Researcher: The target is a DUF3861 family protein from Gammaproteobacteria, with this sequence: MAKHNQYRVIVEQISDDNQAIKALSFEYEDREDLFKTIEAIGDHSEIDKGQAPRLTLALRLLGPMMMAERKHELFKDFIPHFKTFMQNLKSKVKSAKPAS

The starting antibody Fv is: VH: EVQLVESGGGLVQPGGSLRLSCAASGFDFIFYTMNWVRQAPGKGLEWVGEIKTELHSYTTHYAESVKGRFTISRDDSKNSLYLQMNSLKTEDTAVYYCARNYLKVYENGKPQSNTDPWGQGTTVTVSS VL: DIVMTQTPLSLSVTPGQPASISCKSSQSLLFGDDDTFLNWVLQKPGQSPQRLIYEASIRDSGVPDRFSGSGSGTDFTLKISRVEAEDVGVYYCMQSLKRLTFGQGTKLEIK

In silico complex, binder last:
Amino acid sequence: MAKHNQYRVIVEQISDDNQAIKALSFEYEDREDLFKTIEAIGDHSEIDKGQAPRLTLALRLLGPMMMAERKHELFKDFIPHFKTFMQNLKSKVKSAKPAS
Amino acid sequence: EVQLVESGGGLVQPGGSLRLSCAASGFDFIFYTMNWVRQAPGKGLEWVGEIKTELHSYTTHYAESVKGRFTISRDDSKNSLYLQMNSLKTEDTAVYYCARNYLKVYENGKPQSNTDPWGQGTTVTVSS
Amino acid sequence: DIVMTQTPLSLSVTPGQPASISCKSSQSLLFGDDDTFLNWVLQKPGQSPQRLIYEASIRDSGVPDRFSGSGSGTDFTLKISRVEAEDVGVYYCMQSLKRLTFGQGTKLEIK
């Protein structure tokens, strides 16, 4: 049985004084190490490092969910483009990574 | 069901100290900023202070009338809120309530119960 | 801090007659397009406060439909269509958009 990382996502909507006024949470499983992936994208993708957490989390949440629903009309025509994007991103990270 | 239960009130002399507790149940305590609110005899409700969540580094704020004398803390593992009151004055005489902020919470796609009861309060009397 | 101002501070009503309480905030309590952080709380004699209305207009479970809340932005009203003896007490508006603040209270009595 493949090993899964467990994550909890908490999102708060805040007012001007950092007052939480709405909150949601959910849990998800992922085979990928989210924090190492954030670091790799931040260091090696040429995308702004401050945006790496936002981008990485979005991709890890979206990708597996789309694949589970791949026949849905919103996703079926998009998935090939998403796969190409992911391949290009992985290639950019790999080619920029120092030999270690 | 959402419940808040205050305790620790009593009679104390001016200059004394007292520690109040609030036990919370029936909701996910970690999402909520918690408050102490007091009501002096025959008077309205007065905000005493707040403590924010761990995500906000447990930041505290206090009413000017208690700043420097009162300290709010929380223990999320025990679903508990505390008020340490030092250098008590006769004007601190009141019923003390704990209260959570109004917050819409969704867990795993489901909205949480939207009830917000007040506890019975705990009475602090500061008298010679 | 957001200042909450209630009027009147005292209200004497004949049973069966309507009552109306105004609450004004020094800042808008609307967040985004839809969320209003105004609650109404009743403290009956000898009891702790209890919430009646949240989000300006939504009645809590068990609150009679003779209670209604309205308003938006900075101006809010609590109405009781037919006052009953059990409605006596002190009514507070309160906001939680920022640090909790309360109106002064409106004492409702039966005439």
């Amino acid at each position: 049985m493949a090993k899964h990382n467990q994550y909890r996502v908490i999102v708060e909507q805040i007012s001007d004084d950092n007052q939480a006024i709405k909150a949601l949470s959910f849990e998800y499983e992922d085979r990928e190490d989210l924090f190492k992936t954030i670091e790799a994208i931040g260091d090696h993708s040429e995308i702004d490092k401050g945006q790496a957490p936002r981008l990485t989390l979005a991709l890890r949440l979206l990708g597996p969910m789309m694949m589970a629903e791949r026949k849905h009309e919103l996703f079926k025509d998009f998935i090939p483009h998403f796969k190409t994007f992911m391949q290009n991103l992985k290639s950019k990270v790999k080619s920029a990574k120092p030999a270690s | 069901e959402v419940q808040l239960v205050e305790s620790g009130g009593g009679l104390v002399q001016p200059g004394g100290s007292l520690r109040l507790s609030c036990a919370a149940s029936g909701f996910d305590f970690i999402f909520y900023t918690m408050n102490w609110v007091r009501q002096a005899p025959g008077k309205g409700l007065e905000w005493v202070g707040e403590i924010k969540t761990e995500l906000h580094s447990y930041t505290t704020h206090y009413a000017e009338s208690v700043k420097g004398r009162f300290t709010i803390s929380r223990d999320d593992s025990k679903n508990s809120l505390y008020l340490q009151m030092n250098s008590l004055k006769t004007e601190d005489t009141a019923v003390y309530y704990c209260a959570r902020n109004y917050l819409k919470v969704y867990e795993n796609g489901k909205p949480q119960s939207n009830t917000d009861p007040w506890g019975q309060g705990t009475t602090v009397t500061v008298s010679s | 801090d957001i200042v909450m101002t209630q009027t009147p501070l005292s209200l004497s009503v004949t049973p069966g007659q309507p009552a109306s309480i105004s609450c004004k905030s020094s800042q808008s309590l609307l967040f985004g397009d839809d969320d209003t952080f105004l609650n109404w709380v009743l403290q009956k004699p000898g009891q702790s406060p209890q919430r009646l209305i949240y989000e300006a207009s939504i009645r809590d479970s068990g609150v009679p439909d003779r209670f209604s809340g309205s308003g938006s932005g900075t101006d809010f009203t609590l109405k009781i269509s037919r006052v009953e003896a059990e409605d006596v007490g002190v009514y507070y508006c309160m906001q939680s958009l920022k640090r909790l603040t309360f109106g002064q209270g409106t004492k409702l009595e039966i005439k």

Modeller: All structures here, and all verdicts on whether binding improves, suffers or holds, are computed rather than measured.

Researcher: With each chain numbered sequentially, H: and L: marking the heavy and light chains, and target residues unprefixed, the first round is H:His56Ser. What happens?

Modeller: H:His56, in CDR-H2, hydrogen-bonds to Glu12 and rests against Asn18. The swap is predicted to be neutral, so the starting design remains the reference, the best so far. Serine hardly reaches either residue, but hydrogen bonds appear from H:Thr33 and H:Glu50 to Gln19 and from H:Thr53 to Glu12, which may offset the loss.

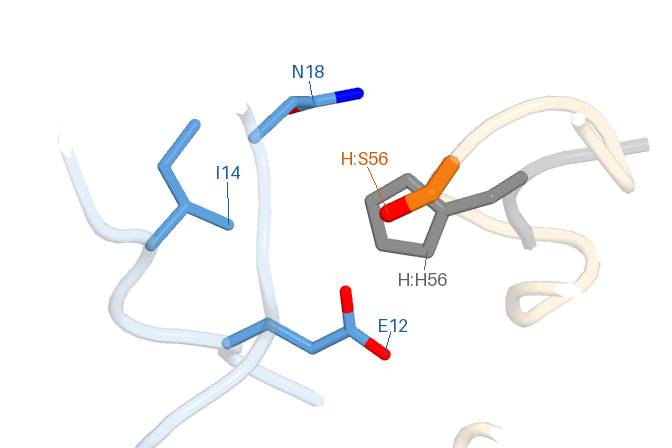
H:His56Ser beside Glu12, Ile14 and Asn18, with the old side chain gray, the new one orange and target residues blue. Dashes in these pictures mark polar contacts in a single prediction; only those that persist from model to model count as bonds in the text.

Researcher: What about L:Ser96Gln, in CDR-L3?

Modeller: L:Ser96 only grazes Gln19. The variant ranks level with the reference and is set aside. Glutamine finds no lasting contact with the target, so its extra length seems to add nothing.

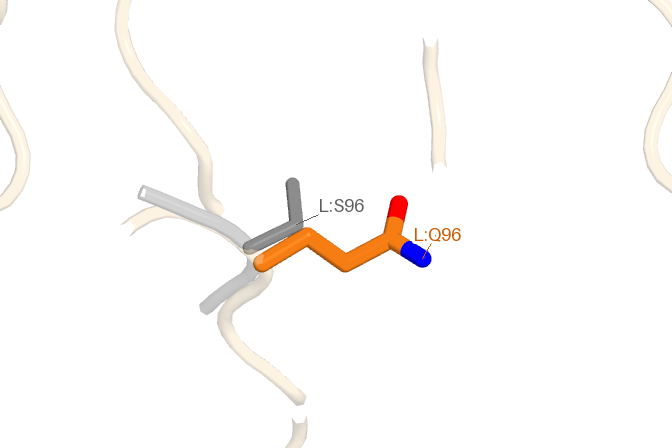
L:Ser96Gln, with no target residue near enough to draw.

Researcher: How do H:Thr53Tyr and H:Tyr106Asn fare together?

Modeller: H:Thr53, in CDR-H2, brushes Glu12. H:Tyr106, in CDR-H3, lies against Leu24 and forms backbone hydrogen bonds with Ala23 and Ser25 on a target strand. The pair ranks far worse and is dropped. The variant cannot be placed reliably on the target, so there are no new contacts to interpret. Losing the ring at H:106 or adding bulk at H:53 could each be responsible.

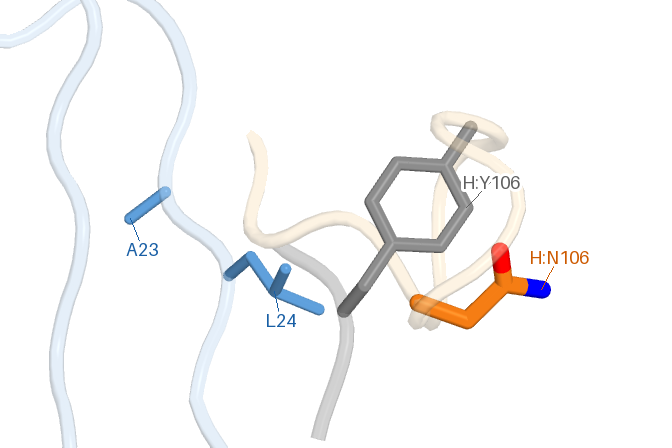
H:Tyr106Asn with target residues Ala23 and Leu24.

Researcher: What does H:Asn101Gln do in CDR-H3?

Modeller: H:Asn101 makes marginal contact with Gln19. Predicted binding is about the same, and the reference stands. The longer amide does settle against Gln19, but that contact with a target loop appears to be worth little.

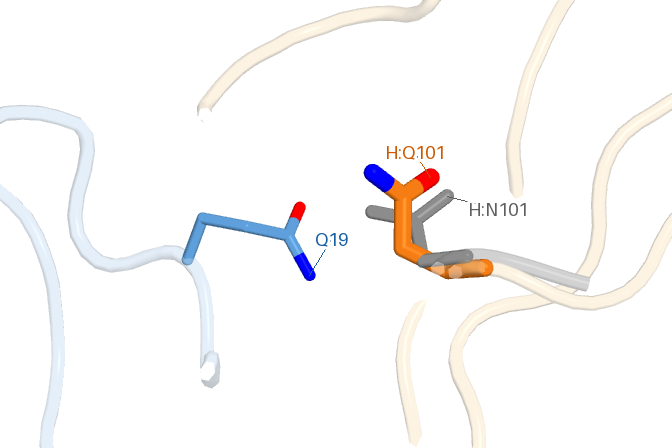
H:Asn101Gln next to the target's Gln19.

Researcher: And H:Lys104Val, further along that loop?

Modeller: H:Lys104 pairs its backbone with those of Ile21 and Ala23, while its side chain lies against Lys22, bringing positive charges close together. This swap is predicted to be neutral and is not kept. Valine preserves the backbone bonds and the packing. Removing the charge might be expected to help, but no net benefit shows.

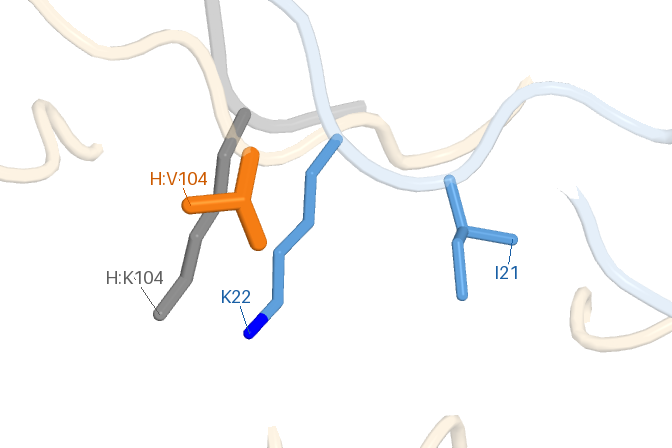
H:Lys104Val with Ile21 and Lys22 of the target.

Researcher: What comes of H:Tyr106Trp?

Modeller: The tyrosine has its backbone bonds to Ala23 and Ser25 and its contact with Leu24. Tryptophan is predicted to strengthen binding, and this design becomes the reference. It retains those contacts and also reaches Lys22. Alternate side chains on a strand point the same way, so the larger ring probably spans Leu24 and the hydrocarbon stem of Lys22.

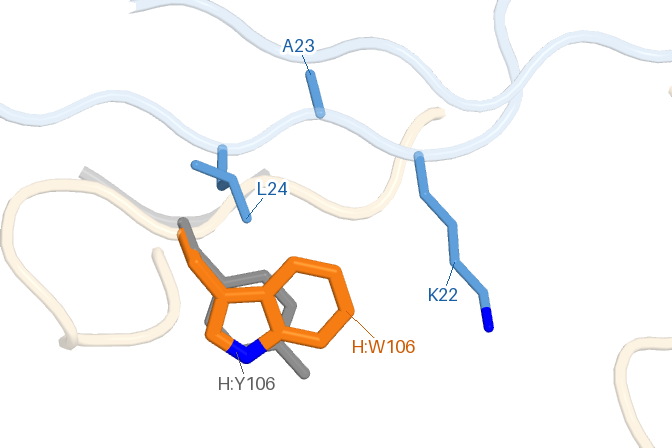
H:Tyr106Trp alongside target residues Lys22, Ala23 and Leu24.

Researcher: From there, how does H:Trp106Met compare?

Modeller: H:Trp106 covers Lys22 and Leu24 besides bonding to the strand's backbone. Methionine ranks lower, so tryptophan stays. The backbone bonds and the Leu24 contact survive, but the Lys22 contact goes. Tyrosine lacks it too, which suggests that the breadth of the side chain matters here, beyond simply being hydrophobic.

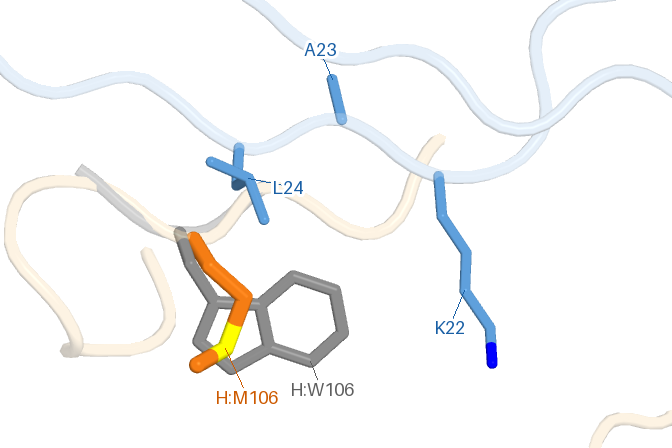
H:Trp106Met alongside target residues Lys22, Ala23 and Leu24.

Researcher: The next round combines H:Phe31Asp with H:Asn101Gln. What is the result?

Modeller: In this reference H:Phe31, in CDR-H1, sits against Ile10, Ala23 and Ser25, and H:Asn101 skims Gln19. The combination is predicted to be deleterious and is discarded. Aspartate holds no steady contact, while glutamine again meets Gln19. Since H:Asn101Gln alone is neutral in the starting design, trading a ring for a charge beside nonpolar Ile10 is the likelier cause, though that swap is not isolated.

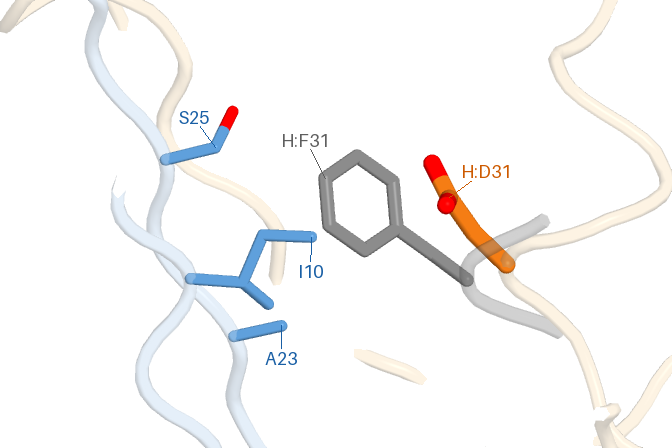
H:Phe31Asp with the target's Ile10, Ala23 and Ser25.

Researcher: What about H:Lys104Val now that H:Trp106 is present?

Modeller: The lysine still bonds through its backbone to Ile21 and Ala23 and leans on Lys22. This time the swap is predicted to weaken binding, so lysine remains. Valine keeps the backbone bonds but loses the Lys22 packing. Elsewhere, H:His56 gains contact with Asn18, and L:Lys98 moves from Asp17 to a salt bridge with Asp16. The lost packing may outweigh those gains. A swap that is neutral in one design need not be neutral in another.

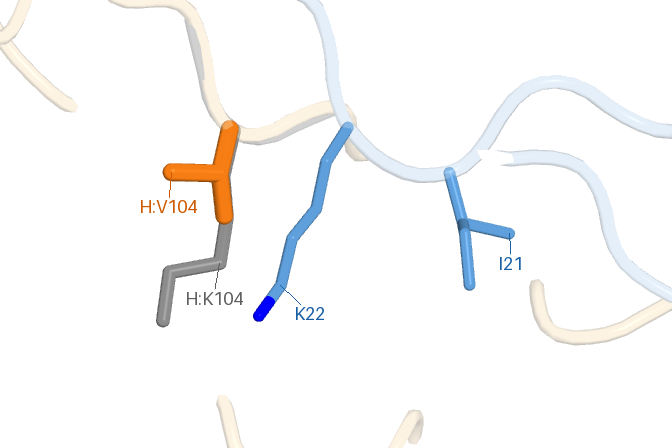
H:Lys104Val near target residues Ile21 and Lys22.

Researcher: Back in CDR-H2, how does H:Leu55Ile do?

Modeller: H:Leu55 rests against Glu12. The ranking hardly moves, and the reference is unchanged. Isoleucine only brushes Ile10 and Glu12, and H:His56 loses a hydrogen bond to Asn18, so those interactions probably contribute little.

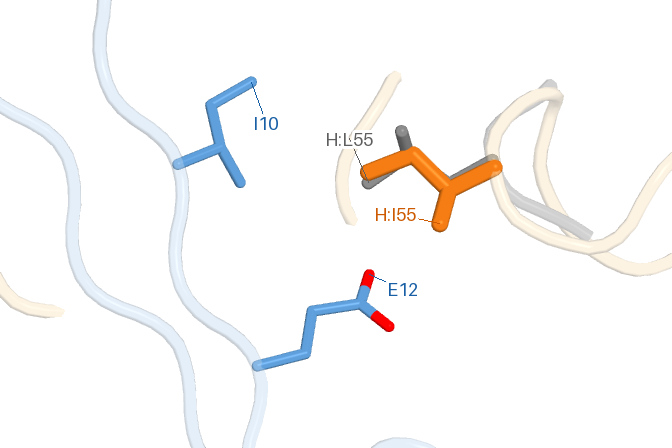
H:Leu55Ile beside Ile10 and Glu12 of the target.

Researcher: And H:Glu107Ile, in CDR-H3?

Modeller: H:Glu107 has only a glancing contact with Ser25. The swap is predicted to be beneficial and joins H:Trp106 in the reference. Isoleucine touches Ser25 just as lightly, so the contacts do not explain the gain. One possibility is that a beta-branched residue favors the extended backbone this loop uses to pair with the target strand.

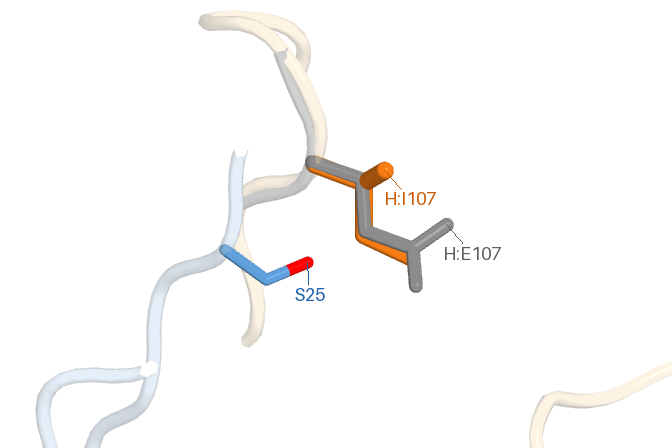
H:Glu107Ile near the target's Ser25.

Researcher: What follows from H:Lys52Asn?

Modeller: H:Lys52, in CDR-H2, hydrogen-bonds to the backbone of Asp17 and Asn18 in the target loop. Asparagine ranks about equally and is not adopted. It keeps the bond to Asn18 and gives up the one to Asp17, while H:Thr33 gains a bond to Gln19, perhaps in compensation.

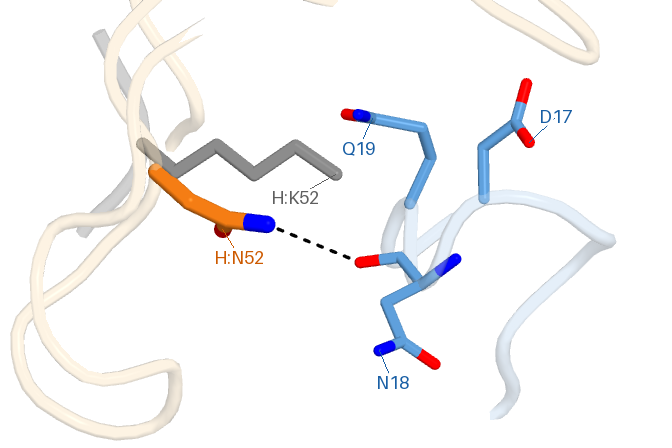
H:Lys52Asn with target residues Asp17, Asn18 and Gln19.

Researcher: This round changes both chains, with H:Val105Leu and L:Phe37Ile. How does it rank?

Modeller: H:Val105, in CDR-H3, scarcely reaches Ala23, and L:Phe37, in CDR-L1, lies against Ile21. The pair ranks higher, and both swaps enter the reference. Leucine now packs against Ala23, which H:Leu103 stops touching, while L:Ile37 maintains the Ile21 contact. A better nonpolar fit around Ile21 and Ala23 is plausible, but neither swap can be credited alone.

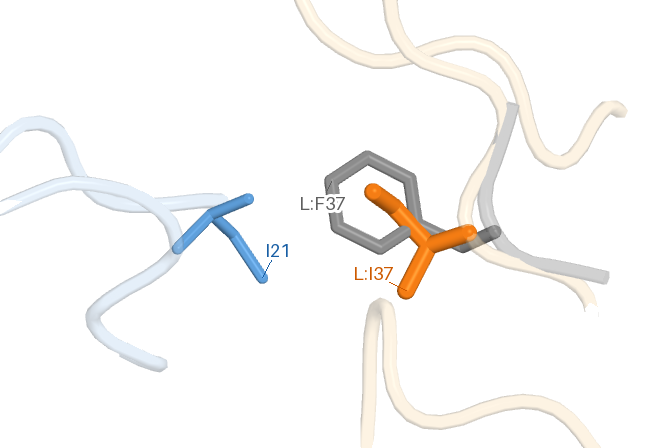
L:Phe37Ile beside the target's Ile21.

Researcher: What does H:Lys104Ile do in that design?

Modeller: The lysine has its backbone bonds to Ile21 and Ala23 and lies against the similarly charged Lys22. Isoleucine is predicted to leave binding about the same, so lysine is retained. Both the bonds and the Lys22 packing persist, and again removing the charge seems to buy nothing.

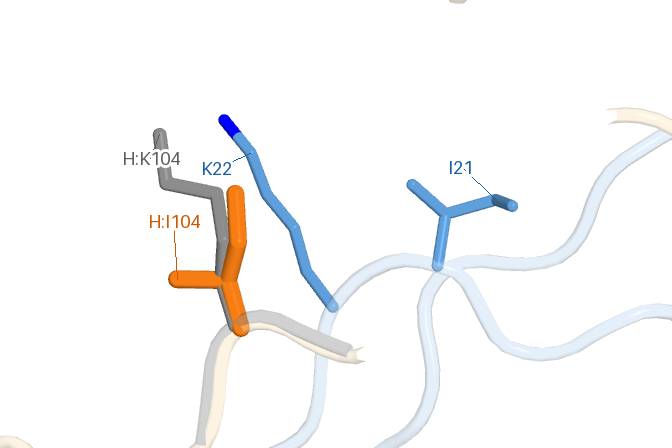
H:Lys104Ile with target residues Ile21 and Lys22.

Researcher: How about H:Phe31Met?

Modeller: Here the phenylalanine contacts Ile10 and Ser25. Methionine ranks alongside it and is not carried forward. It holds on to Ile10 but not Ser25, and H:Leu103 regains Ala23. Taken with the aspartate round, this suggests that nonpolar cover for Ile10 matters more than an aromatic ring.

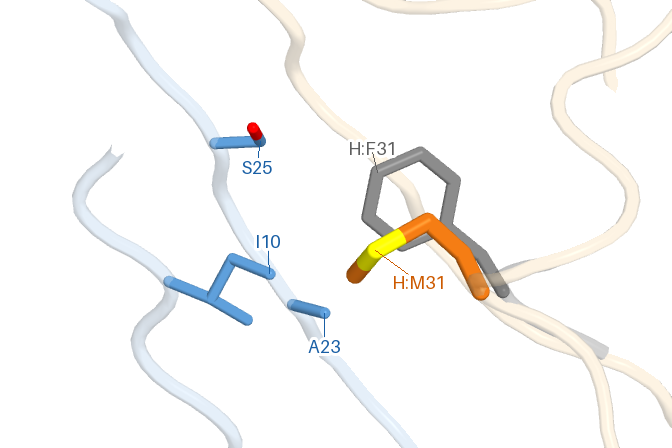
H:Phe31Met near Ile10, Ala23 and Ser25 of the target.

Researcher: And L:Leu97Ile, in CDR-L3?

Modeller: L:Leu97 rests on Ser15 and hydrogen-bonds to it through its own backbone. The prediction is neutral, leaving the reference as it is. Isoleucine loses the packing but keeps the bond, which is probably the more useful part of the contact.

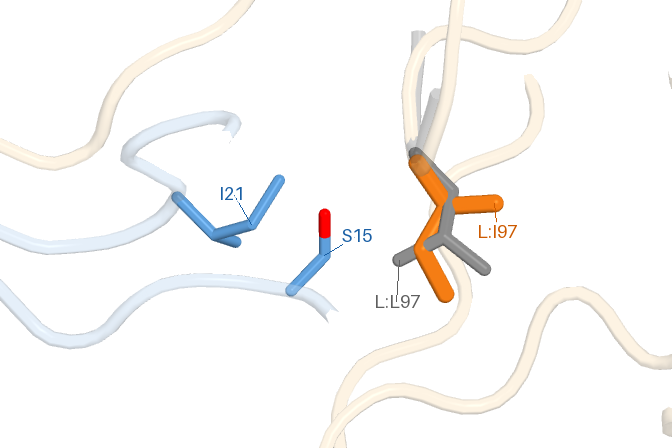
L:Leu97Ile with the target's Ser15 and Ile21.

Researcher: What happens with H:Lys104Ser?

Modeller: As before, lysine pairs with the backbone of Ile21 and Ala23 and touches Lys22. Serine ranks about the same and is not taken up. Small as it is, it keeps those contacts, and H:Leu103 again picks up Ala23. The only variant at H:104 that ranks lower is also the one that loses Lys22, so that contact may count for more than size or charge.

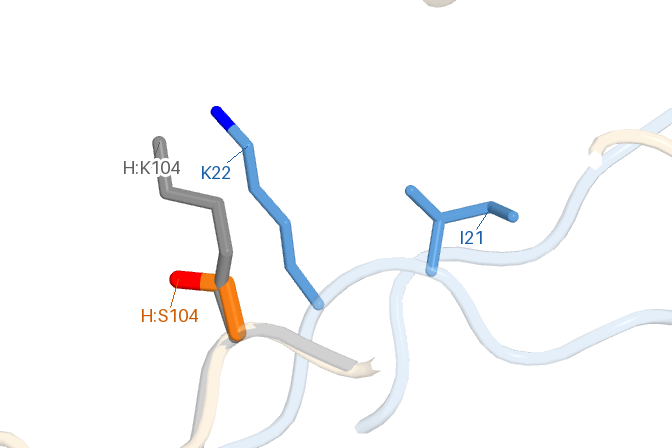
H:Lys104Ser beside target residues Ile21 and Lys22.

Researcher: What about its neighbor, with H:Leu103Ile?

Modeller: H:Leu103 nestles against Ala20, Ile21 and Lys22. The swap is predicted to be neutral, and leucine stays. Isoleucine meets the same residues, so this spot appears to accept either branching pattern.

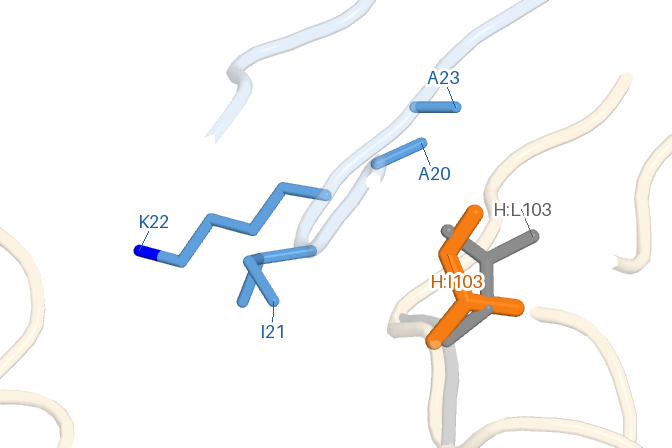
H:Leu103Ile with the target's Ala20, Ile21, Lys22 and Ala23.

Researcher: Which design is best overall?

Modeller: The one carrying H:Val105Leu, H:Tyr106Trp, H:Glu107Ile and L:Phe37Ile. It ranks far better than the start, with moderate confidence in its predicted interface. Its sequence is: VH: EVQLVESGGGLVQPGGSLRLSCAASGFDFIFYTMNWVRQAPGKGLEWVGEIKTELHSYTTHYAESVKGRFTISRDDSKNSLYLQMNSLKTEDTAVYYCARNYLKLWINGKPQSNTDPWGQGTTVTVSS VL: DIVMTQTPLSLSVTPGQPASISCKSSQSLLFGDDDTILNWVLQKPGQSPQRLIYEASIRDSGVPDRFSGSGSGTDFTLKISRVEAEDVGVYYCMQSLKRLTFGQGTKLEIK

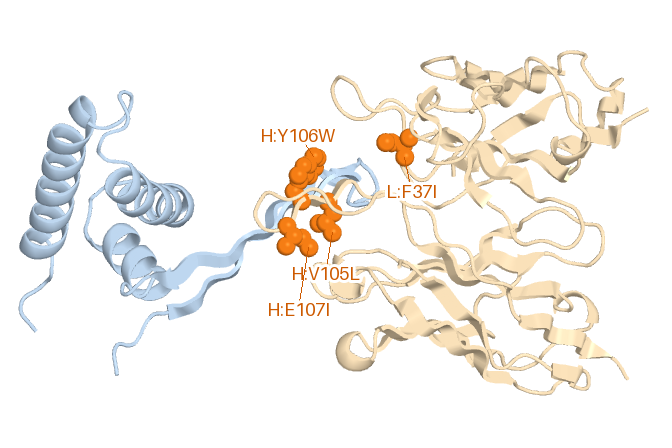
The whole final complex, with the target pale blue, the binder pale orange and side chains that differ from the start as orange spheres.

Researcher: So what does this target want from a binder?

Modeller: The predictions favor a CDR-H3 that runs along the target strand from Ile21 to Glu27, pairing backbones through H:104, H:106 and H:108. The clearest side-chain preference is for a broad aromatic at H:106, where tryptophan covers Lys22 and Leu24 and outranks tyrosine and methionine. Isoleucine is preferred to glutamate at H:107, for uncertain reasons. Leucine at H:105 and isoleucine at L:37 are favored as a pair, against Ala23 and Ile21. H:103 accepts leucine or isoleucine, H:31 accepts phenylalanine or methionine over Ile10, and H:104 tolerates varied side chains, apparently provided they still touch Lys22.

The modelled interface also includes a salt bridge from L:Asp35 to Lys22 and packing by L:Phe31 around Ser15 and Ile21, though no round tests either. Single swaps facing Glu12 and the stretch from Ser15 to Gln19 make little predicted difference. The predictions argue against a smaller side chain at H:106, valine at H:104 alongside H:Trp106 and, probably, aspartate at H:31.